Binding the strand edge of Hfq with an antibody

How does an antibody grip a surface where backbone groups that need hydrogen bonds lie beside oily side chains that need cover? That is the problem posed by this stretch of beta strands on Hfq, a bacterial RNA-binding protein. All the structures and binding outcomes here are computed rather than measured.

Here is the target: MNKAPINLQDTFLNQVRKENMPVTIYLVNGFQLKGLVRGFDNFTVVIEFEGKQQMVYKHAISTVMPLRPINLVAASQASAEER

And here is our starting antibody Fv: VH: EVQLVESGGGLVQPGGSLRLSCAASGFTFSDSNMNWVRQAPGKGLEWVGEIRTKPLRGTTHYAESVKGRFTISRDDSKNSLYLQMNSLKTEDTAVYYCARINKVTNISPDDPDAEDPWGQGTTVTVSS VL: DIVMTQTPLSLSVTPGQPASISCKSSQSLKFLYLDAALNWVLQKPGQSPQRLIYEASKRDSGVPDRFSGSGSGTDFTLKISRVEAEDVGVYYCMQLLPPQTFGQGTKLEIK

Predicted structure:
Amino acid sequence: MNKAPINLQDTFLNQVRKENMPVTIYLVNGFQLKGLVRGFDNFTVVIEFEGKQQMVYKHAISTVMPLRPINLVAASQASAEER
Amino acid sequence: EVQLVESGGGLVQPGGSLRLSCAASGFTFSDSNMNWVRQAPGKGLEWVGEIRTKPLRGTTHYAESVKGRFTISRDDSKNSLYLQMNSLKTEDTAVYYCARINKVTNISPDDPDAEDPWGQGTTVTVSS
Amino acid sequence: DIVMTQTPLSLSVTPGQPASISCKSSQSLKFLYLDAALNWVLQKPGQSPQRLIYEASKRDSGVPDRFSGSGSGTDFTLKISRVEAEDVGVYYCMQLLPPQTFGQGTKLEIK
């Protein structure tokens, strides 16, 4: 019975997805993408804007900024309790 | 209303220094990549440099022609962009524009942050 | 640096006739999934520059639909389906990958 360690990246992305929290994704080339996180895996994040979806590779992302602060402590506790 | 207003232009001798300012209003300045663009008399547009937003570490990038002589800075609390010009040459004579050159996708066209405002420009003349 | 080459450098067009401006980059302007880091900018006589087209093909607010942009990678085109007197000025393509660069400009005049 081994519990996986809490992954802050997954917790953060999952919390913004669950809250339908608008984000700004800052890319390494200086571009910014606005949208809603719809899914992610180890390599990609799926963003939606006005019904259109875009897949962005994580290696191109510098920063993901939510429109409002999210509660990572509550998100981590809720995620751990859901197991 | 989205606005950019440049100031600080004037006449300066070769080797001199000058500091330009740009006051911004009507948009989210702190989340904008800001740029300086110049236009020599009778010539085309030349990009001078960029300063990025804080989420992109406020990094600066410069055209080769000004690298090492010009410094771009910003004060987000004053919605202000600056260009410090040192070791000025006669080739630096131009109208200098500040501009937001928008690199934001997936934004409503009605959002003020979707615009690419340009100022009216300030004239720098480098002459002996 | 990415060199942007515009052709022609000058156009003289009879009102109501089409105009086409080509812009070629020395390197692909695709970065990741973005098809084009390219804007078209118009400077009317005595005015500051203004953006017309962003992302190679998207018209800015208030730009008439007679303006259209197309292309990707290294080859881009701005077309005006029917030129009007208010369209006079200098058209620049601008690539947005650091360091950003402009084309030489294309002066549009009415014949």
């Amino acid at each position: 019975m081994n519990k996986a360690p809490i992954n802050l990246q997954d917790t953060f992305l999952n919390q913004v997805r669950k809250e339908n929290m608008p984000v700004t994704i800052y890319l390494v080339n200086g571009f910014q993408l606005k949208g809603l996180v719809r899914g992610f895996d180890n390599f990609t994040v799926v963003i939606e804007f006005e019904g259109k979806q875009q897949m962005v590779y994580k290696h191109a992302i510098s920063t993901v900024m939510p429109l409002r602060p999210i509660n990572l402590v509550a998100a981590s506790q809720a995620s751990a309790e859901e197991r | 209303e989205v606005q950019l207003v440049e100031s600080g232009g004037g006449l300066v001798q070769p080797g001199g220094s000058l500091r330009l300012s740009c006051a911004a209003s009507g948009f989210t300045f702190s989340d904008s990549n800001m740029n300086w663009v110049r236009q020599a008399p009778g010539k085309g547009l030349e990009w001078v440099g960029e300063i990025r937003t804080k989420p992109l570490r406020g990094t600066t990038h410069y055209a080769e022609s000004v690298k090492g002589r010009f410094t771009i800075s910003r004060d987000d609390s004053k919605n202000s962009l600056y260009l410090q010009m040192n070791s000025l040459k006669t080739e630096d004579t131009a109208v200098y524009y500040c501009a937001r050159i928008n690199k934001v996708t997936n934004i409503s066209p009605d959002d003020p942050d979707a615009e690419d405002p340009w100022g009216q420009g300030t004239t720098v003349t480098v002459s002996s | 640096d990415i060199v942007m080459t515009q052709t022609p450098l000058s156009l003289s067009v009879t009102p109501g006739q089409p105009a086409s401006i080509s812009c070629k980059s020395s390197q692909s302007l695709k970065f990741l999934y973005l098809d084009a880091a390219l804007n078209w900018v118009l400077q009317k006589p005595g005015q500051s520059p203004q953006r017309l087209i962003y992302e190679a093909s998207k018209r800015d607010s208030g730009v008439p639909d007679r303006f259209s942009g197309s292309g990707s990678g290294t080859d881009f085109t701005l077309k005006i389906s029917r030129v009007e007197a208010e369209d006079v000025g200098v058209y620049y393509c601008m690539q947005l990958l650091p360091p950003q660069t402009f084309g030489q400009g294309t002066k549009l005049e009415i014949k």

Numbering runs sequentially along each chain. Antibody residues are always marked heavy or light, and the rest belong to Hfq. Each step is compared with the incumbent, the best design so far.

We begin with heavy T53V + V104Q. The threonine grazes Hfq's Y26 and Q32, and the valine rests against Q32 and K34. The binder with these mutations is predicted to match the incumbent, so we keep neither. Heavy V53 settles against Y26, while heavy Q104 keeps Q32 but loses K34, perhaps an even trade.

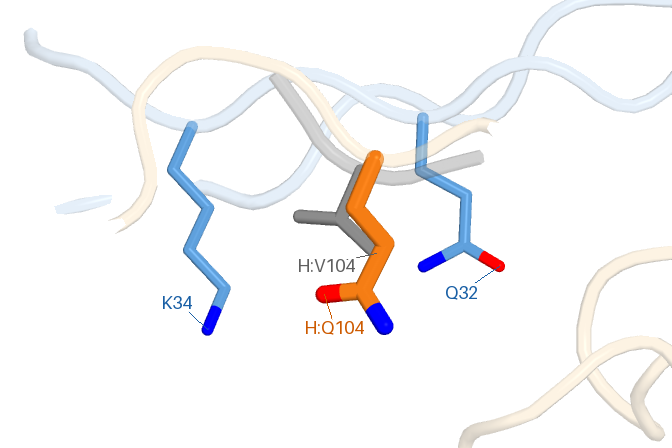
Heavy V104Q beside Hfq Q32 and K34, with the old side chain gray, the new one orange and the target blue. These views use one predicted model apiece and draw its polar contacts as dashes; some don't hold up in repeat predictions, and the text doesn't count them.

Next comes heavy K103W + N106I, in CDR-H3. The lysine lies against G30 and F31 and pairs its backbone with that of Q32. The asparagine contacts K34 and F49, hydrogen-bonding to Q54 and the K34 backbone. The pair greatly weakens predicted binding. No reliable pose emerges, so we cannot tell whether added bulk or lost hydrogen bonds matter more.

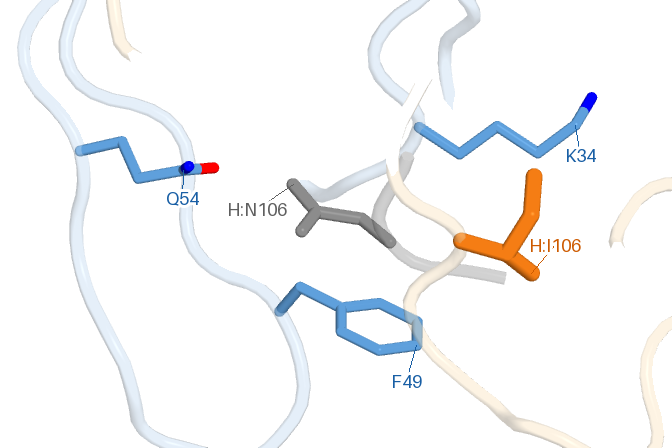
Heavy N106I with Hfq K34, F49 and Q54.

Now take heavy D31E + light L96I. The aspartate hydrogen-bonds to Y26, and the leucine leans on Hfq F31. Introducing these leaves computed affinity essentially unchanged, and the incumbent stays. Heavy E31 bonds through its backbone to Q32 instead. Light I96 still meets Hfq F31, although light A37 no longer does. Both swaps conserve their chemistry, which may explain the tie.

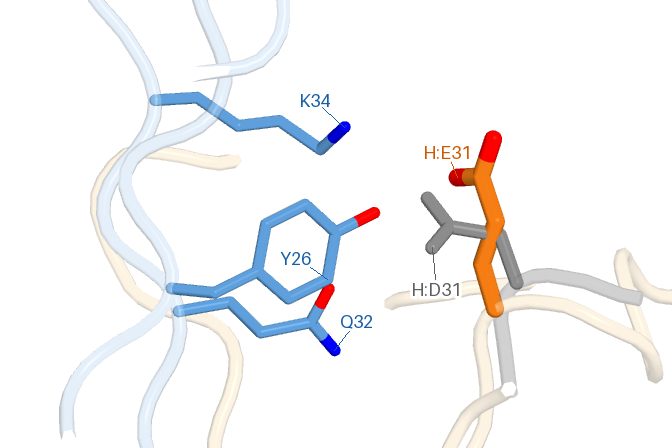
Heavy D31E with Hfq Y26, Q32 and K34.

Heavy K103I + V104S changes the neighbors that run along Hfq G30, F31, Q32 and K34. Our model suggests that this hinders recognition. There is no dependable structure, but serine plausibly offers too little nonpolar surface, and isoleucine lacks lysine's reach.

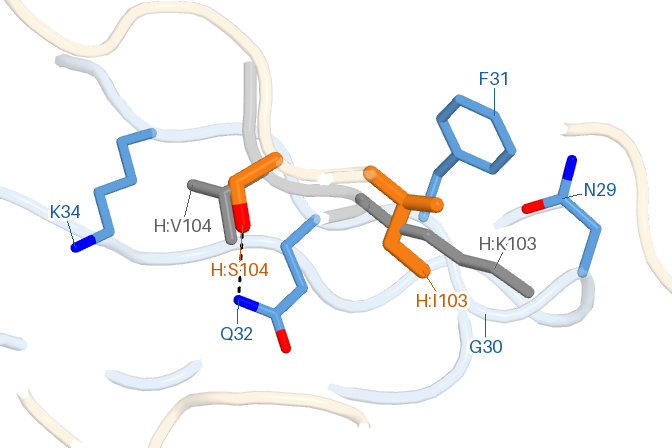
Heavy K103I + V104S with Hfq N29, G30, F31, Q32 and K34.

Consider heavy I107L + light Y33L. The isoleucine skims K34 and F49, while the tyrosine sits against Hfq L33 and Q54. This variant is predicted to be about as effective a binder, and is not adopted. Heavy L107 now rests on K34, possibly making up for light L33, which has no lasting contact.

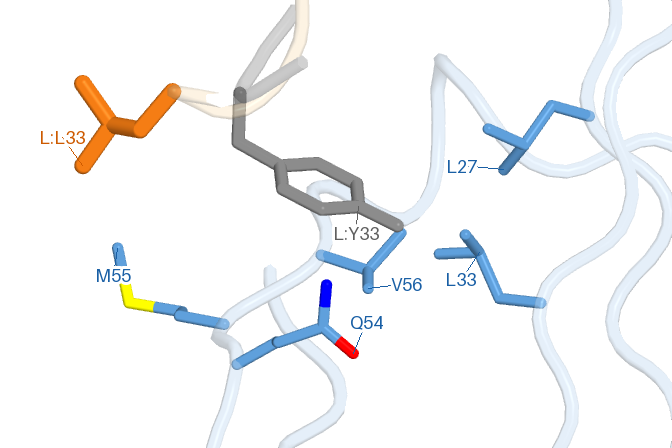
Light Y33L with Hfq L27, L33, Q54, M55 and V56.

Heavy I107L + light A37Y repeats that leucine and replaces an alanine lying against Hfq F31. This binder is predicted to underperform the incumbent. Its pose is uncertain, but since the leucine was tolerated a moment ago, we might suspect that tyrosine crowds the target's ring.

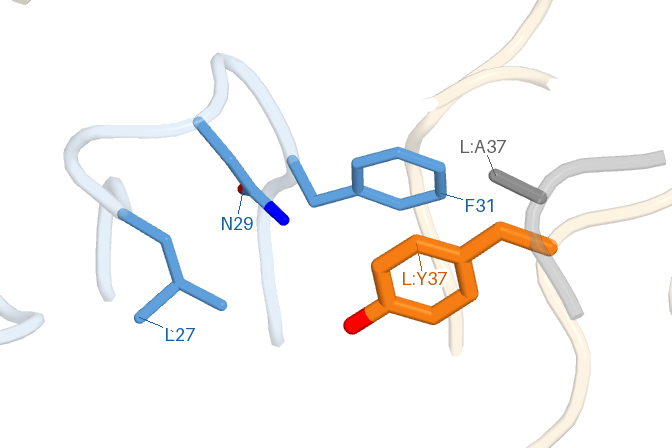
Light A37Y with Hfq L27, N29 and F31.

In heavy P55E + N106D, the outgoing proline nestles against Y26 and M65, its backbone bonded to T63, and the asparagine engages K34, F49 and Q54. The mutations sharply weaken modelled binding, leaving no trustworthy pose. Burying carboxylates near nonpolar side chains is costly, which could apply at either position.

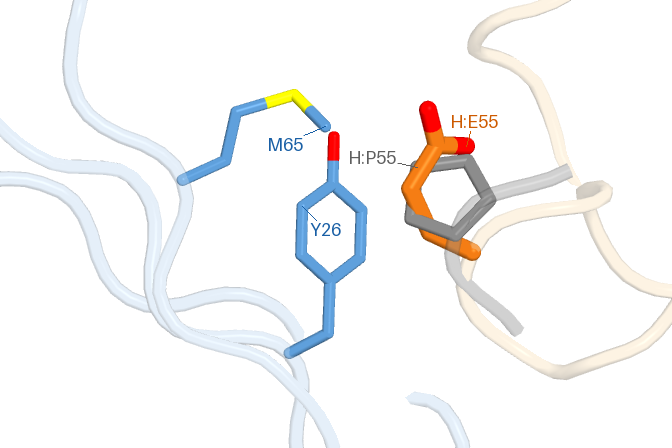
Heavy P55E with Hfq Y26 and M65.

What about heavy R52K + I107L? The arginine covers G30 and hydrogen-bonds to the N29 backbone, while the isoleucine only brushes the target. Introducing them decreases predicted affinity. With no firm pose, we can only infer that lysine preserves the charge but misses arginine's flat array of hydrogen-bond donors.

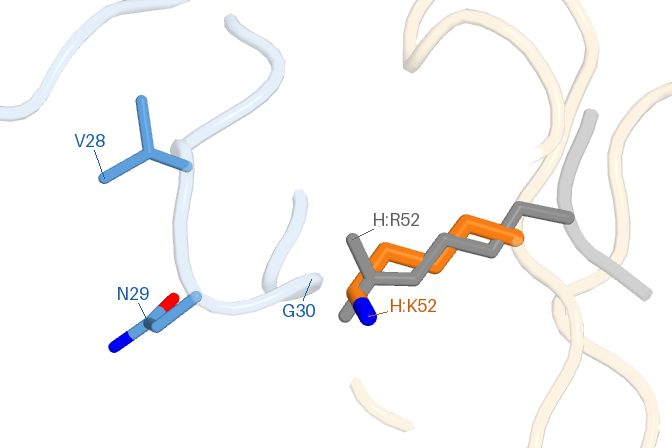
Heavy R52K with Hfq V28, N29 and G30.

Heavy I107Y + light L34N alters the same isoleucine and a leucine touching Hfq F31. Our model suggests poorer recognition. Heavy Y107 stays peripheral, light N34 makes no stable contact, and light F31 leaves N29, though heavy P55 gains packing against T63. Uncovering the target's phenylalanine is a likely cost.

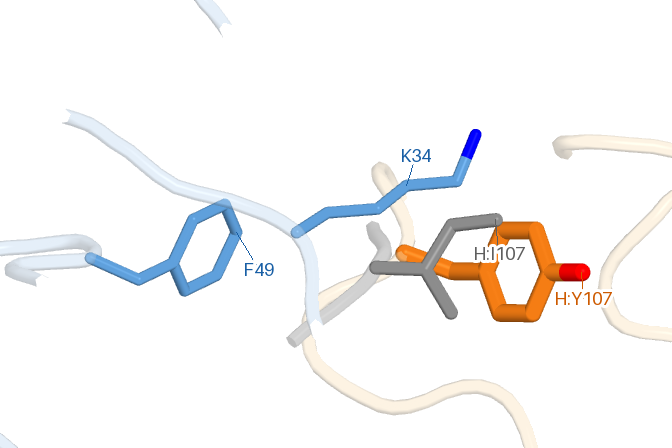
Heavy I107Y with Hfq K34 and F49.

Still working from the starting design, we try heavy V104I + light L32T. The valine contacts Q32 and K34, and the leucine hardly reaches L27. This variant is a stronger predicted binder and becomes the incumbent. Heavy I104 keeps the valine's partners, and light T32 hydrogen-bonds to the M55 backbone. Light F31 slips off N29, but light Y33 gains packing on L27, a hydrogen bond to N29 and a backbone bond to Q54. The small hydroxyl side chain may seat CDR-L1 better, though we cannot separate its effect from the isoleucine's.

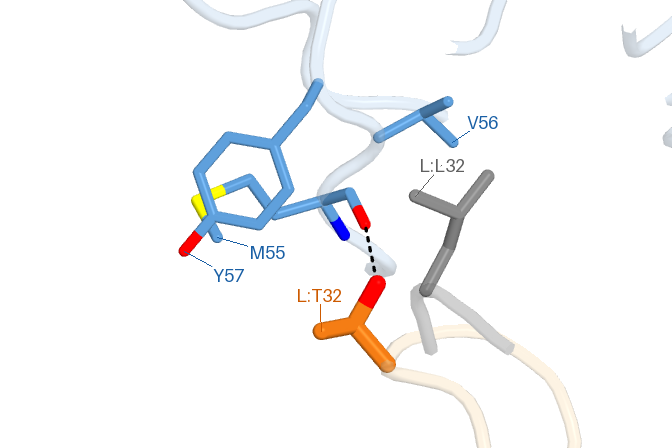
Light L32T with Hfq M55, V56 and Y57.

Heavy K103Y + N106Q revisits the lysine over Hfq G30 and F31 and the asparagine bonded to K34 and Q54. The resulting binder is predicted to fall far short of the incumbent, and has no convincing pose. Both aromatic replacements at heavy 103 accompany large losses, but each comes with a change at heavy 106, so the cause stays open.

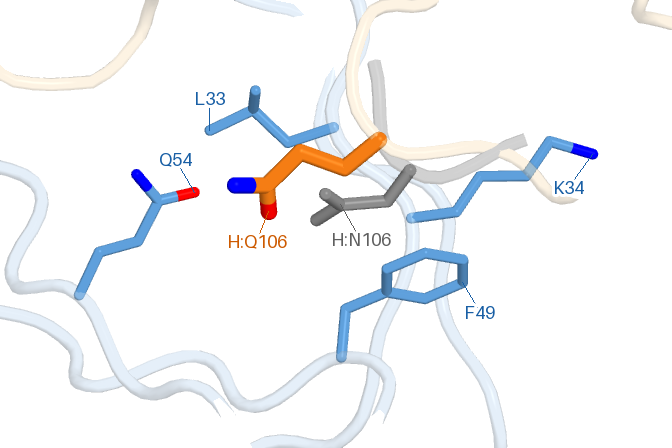
Heavy N106Q with Hfq L33, K34, F49 and Q54.

Now for heavy T53N + light Y33M. The threonine is at the fringe of Y26 and Q32. The tyrosine by now contacts Hfq L27, L33 and V56, besides bonding to N29 and Q54. The pair weakens computed binding. Heavy N53 gains a hydrogen bond to Q32, and light F31 meets Hfq F31, but light M33 scarcely engages and light T32 loses its bond to M55. The tyrosine, replaceable earlier, seems to matter more in this arrangement of the loop.

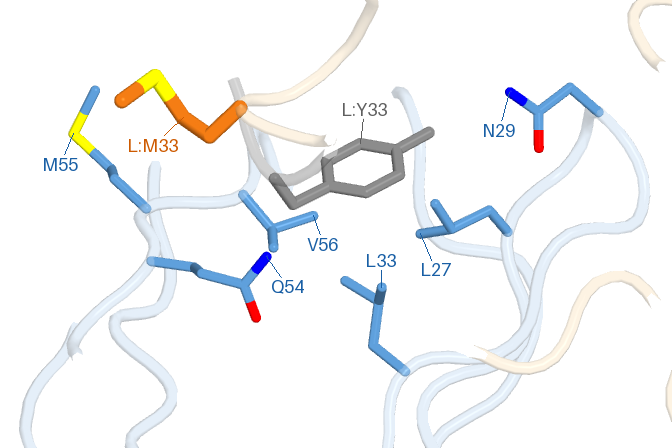
Light Y33M with Hfq L27, N29, L33, Q54, M55 and V56.

Heavy N106G + light F31M removes the side chain that meets K34, F49 and Q54, and replaces a phenylalanine just within reach of N29. Introducing these increases predicted affinity, and both carry forward. Neither new residue makes much contact. Elsewhere, heavy R52 packs against N29 and G30 and the heavy D31 backbone bonds to Q32, while heavy T105 loses a bond to Q32 and light A37 leaves Hfq F31. The contacts do not readily explain the gain, though glycine may let the loop relax.

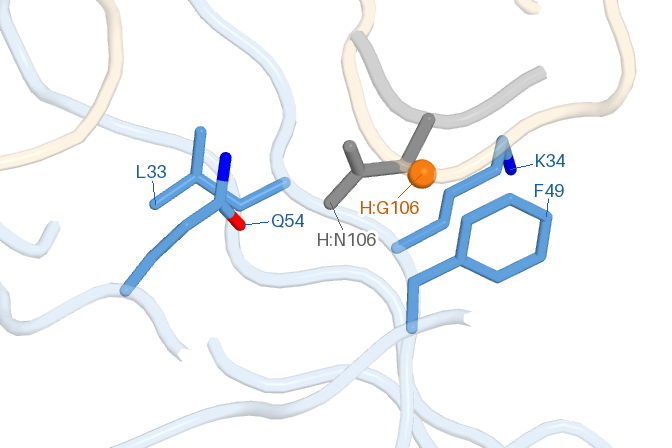
Heavy N106G with Hfq L33, K34, F49 and Q54.

Heavy I104V + I107Q changes isoleucines that both now touch K34, the first also touching Q32. Our model suggests that this impairs recognition, so the isoleucines stay. Heavy V104 retains the same partners, while heavy Q107 only grazes K34 and F49. Less nonpolar cover for the lysine's long carbon chain may be responsible.

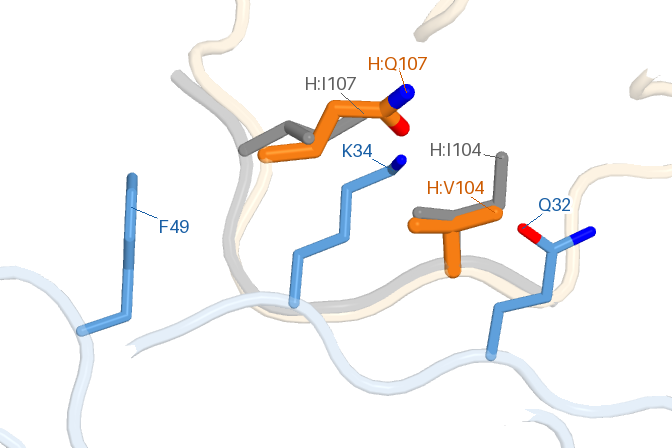
Heavy I104V + I107Q with Hfq Q32, K34 and F49.

Take heavy T105I + light P98H. The threonine pairs backbone to backbone with Q32 and K34, touches Hfq L33 and hydrogen-bonds to Q54. The proline rests on N29. This variant is a stronger binder in the model and takes over. Heavy I105 preserves the backbone pairing and contacts Hfq F31 as well as L33, giving up the bond to Q54. Light H98 has no persistent contact, heavy R52 stops packing on N29, and light Y33 loses its backbone bond to Q54. Added hydrophobic burial may outweigh these losses, although neither mutation is tested alone.

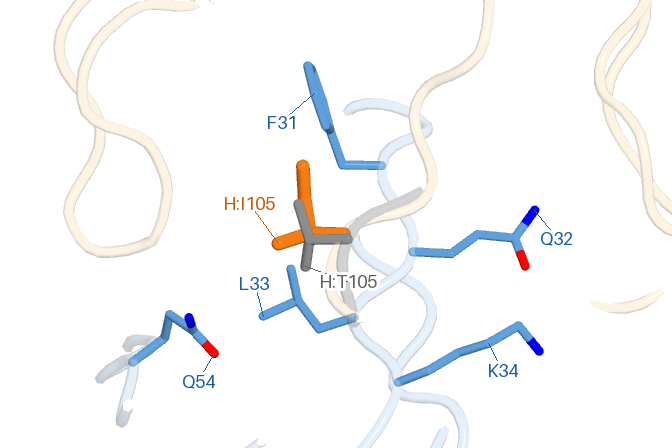
Heavy T105I with Hfq F31, Q32, L33, K34 and Q54.

Our best design therefore carries heavy V104I + T105I + N106G and light F31M + L32T + P98H. It is predicted to bind far better than the start, with moderate confidence in the modelled interface.

Here is its sequence: VH: EVQLVESGGGLVQPGGSLRLSCAASGFTFSDSNMNWVRQAPGKGLEWVGEIRTKPLRGTTHYAESVKGRFTISRDDSKNSLYLQMNSLKTEDTAVYYCARINKIIGISPDDPDAEDPWGQGTTVTVSS VL: DIVMTQTPLSLSVTPGQPASISCKSSQSLKMTYLDAALNWVLQKPGQSPQRLIYEASKRDSGVPDRFSGSGSGTDFTLKISRVEAEDVGVYYCMQLLHPQTFGQGTKLEIK

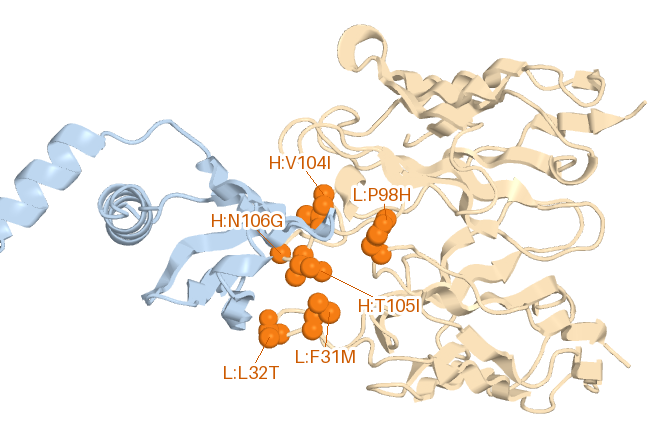
The final complex, with Hfq pale blue, the antibody pale orange and side chains that differ from the start as orange spheres.

So what does Hfq want? The predictions favor a CDR-H3 whose backbone pairs with Q32 and K34, with lysine at heavy 103, isoleucines at heavy 104 and 105, and glycine at heavy 106. They favor nonpolar cover for Hfq F31, from light L34 and light L96. On one flank, heavy R52 bonds to the backbone of V28 and N29, while heavy P55 and heavy L56 cover Y26. On the other, a small polar light T32 reaches the M55 backbone, and aromatic light Y33 spans Hfq L27, F31 and L33.

Remembering that every mutation comes with a partner, the predictions argue against aromatics at heavy 103 or light 37, acids at heavy 55 and 106, lysine at heavy 52, and a polar residue at light 34. Overall, they favor satisfying the target's exposed backbone while covering the oily side chains beside it.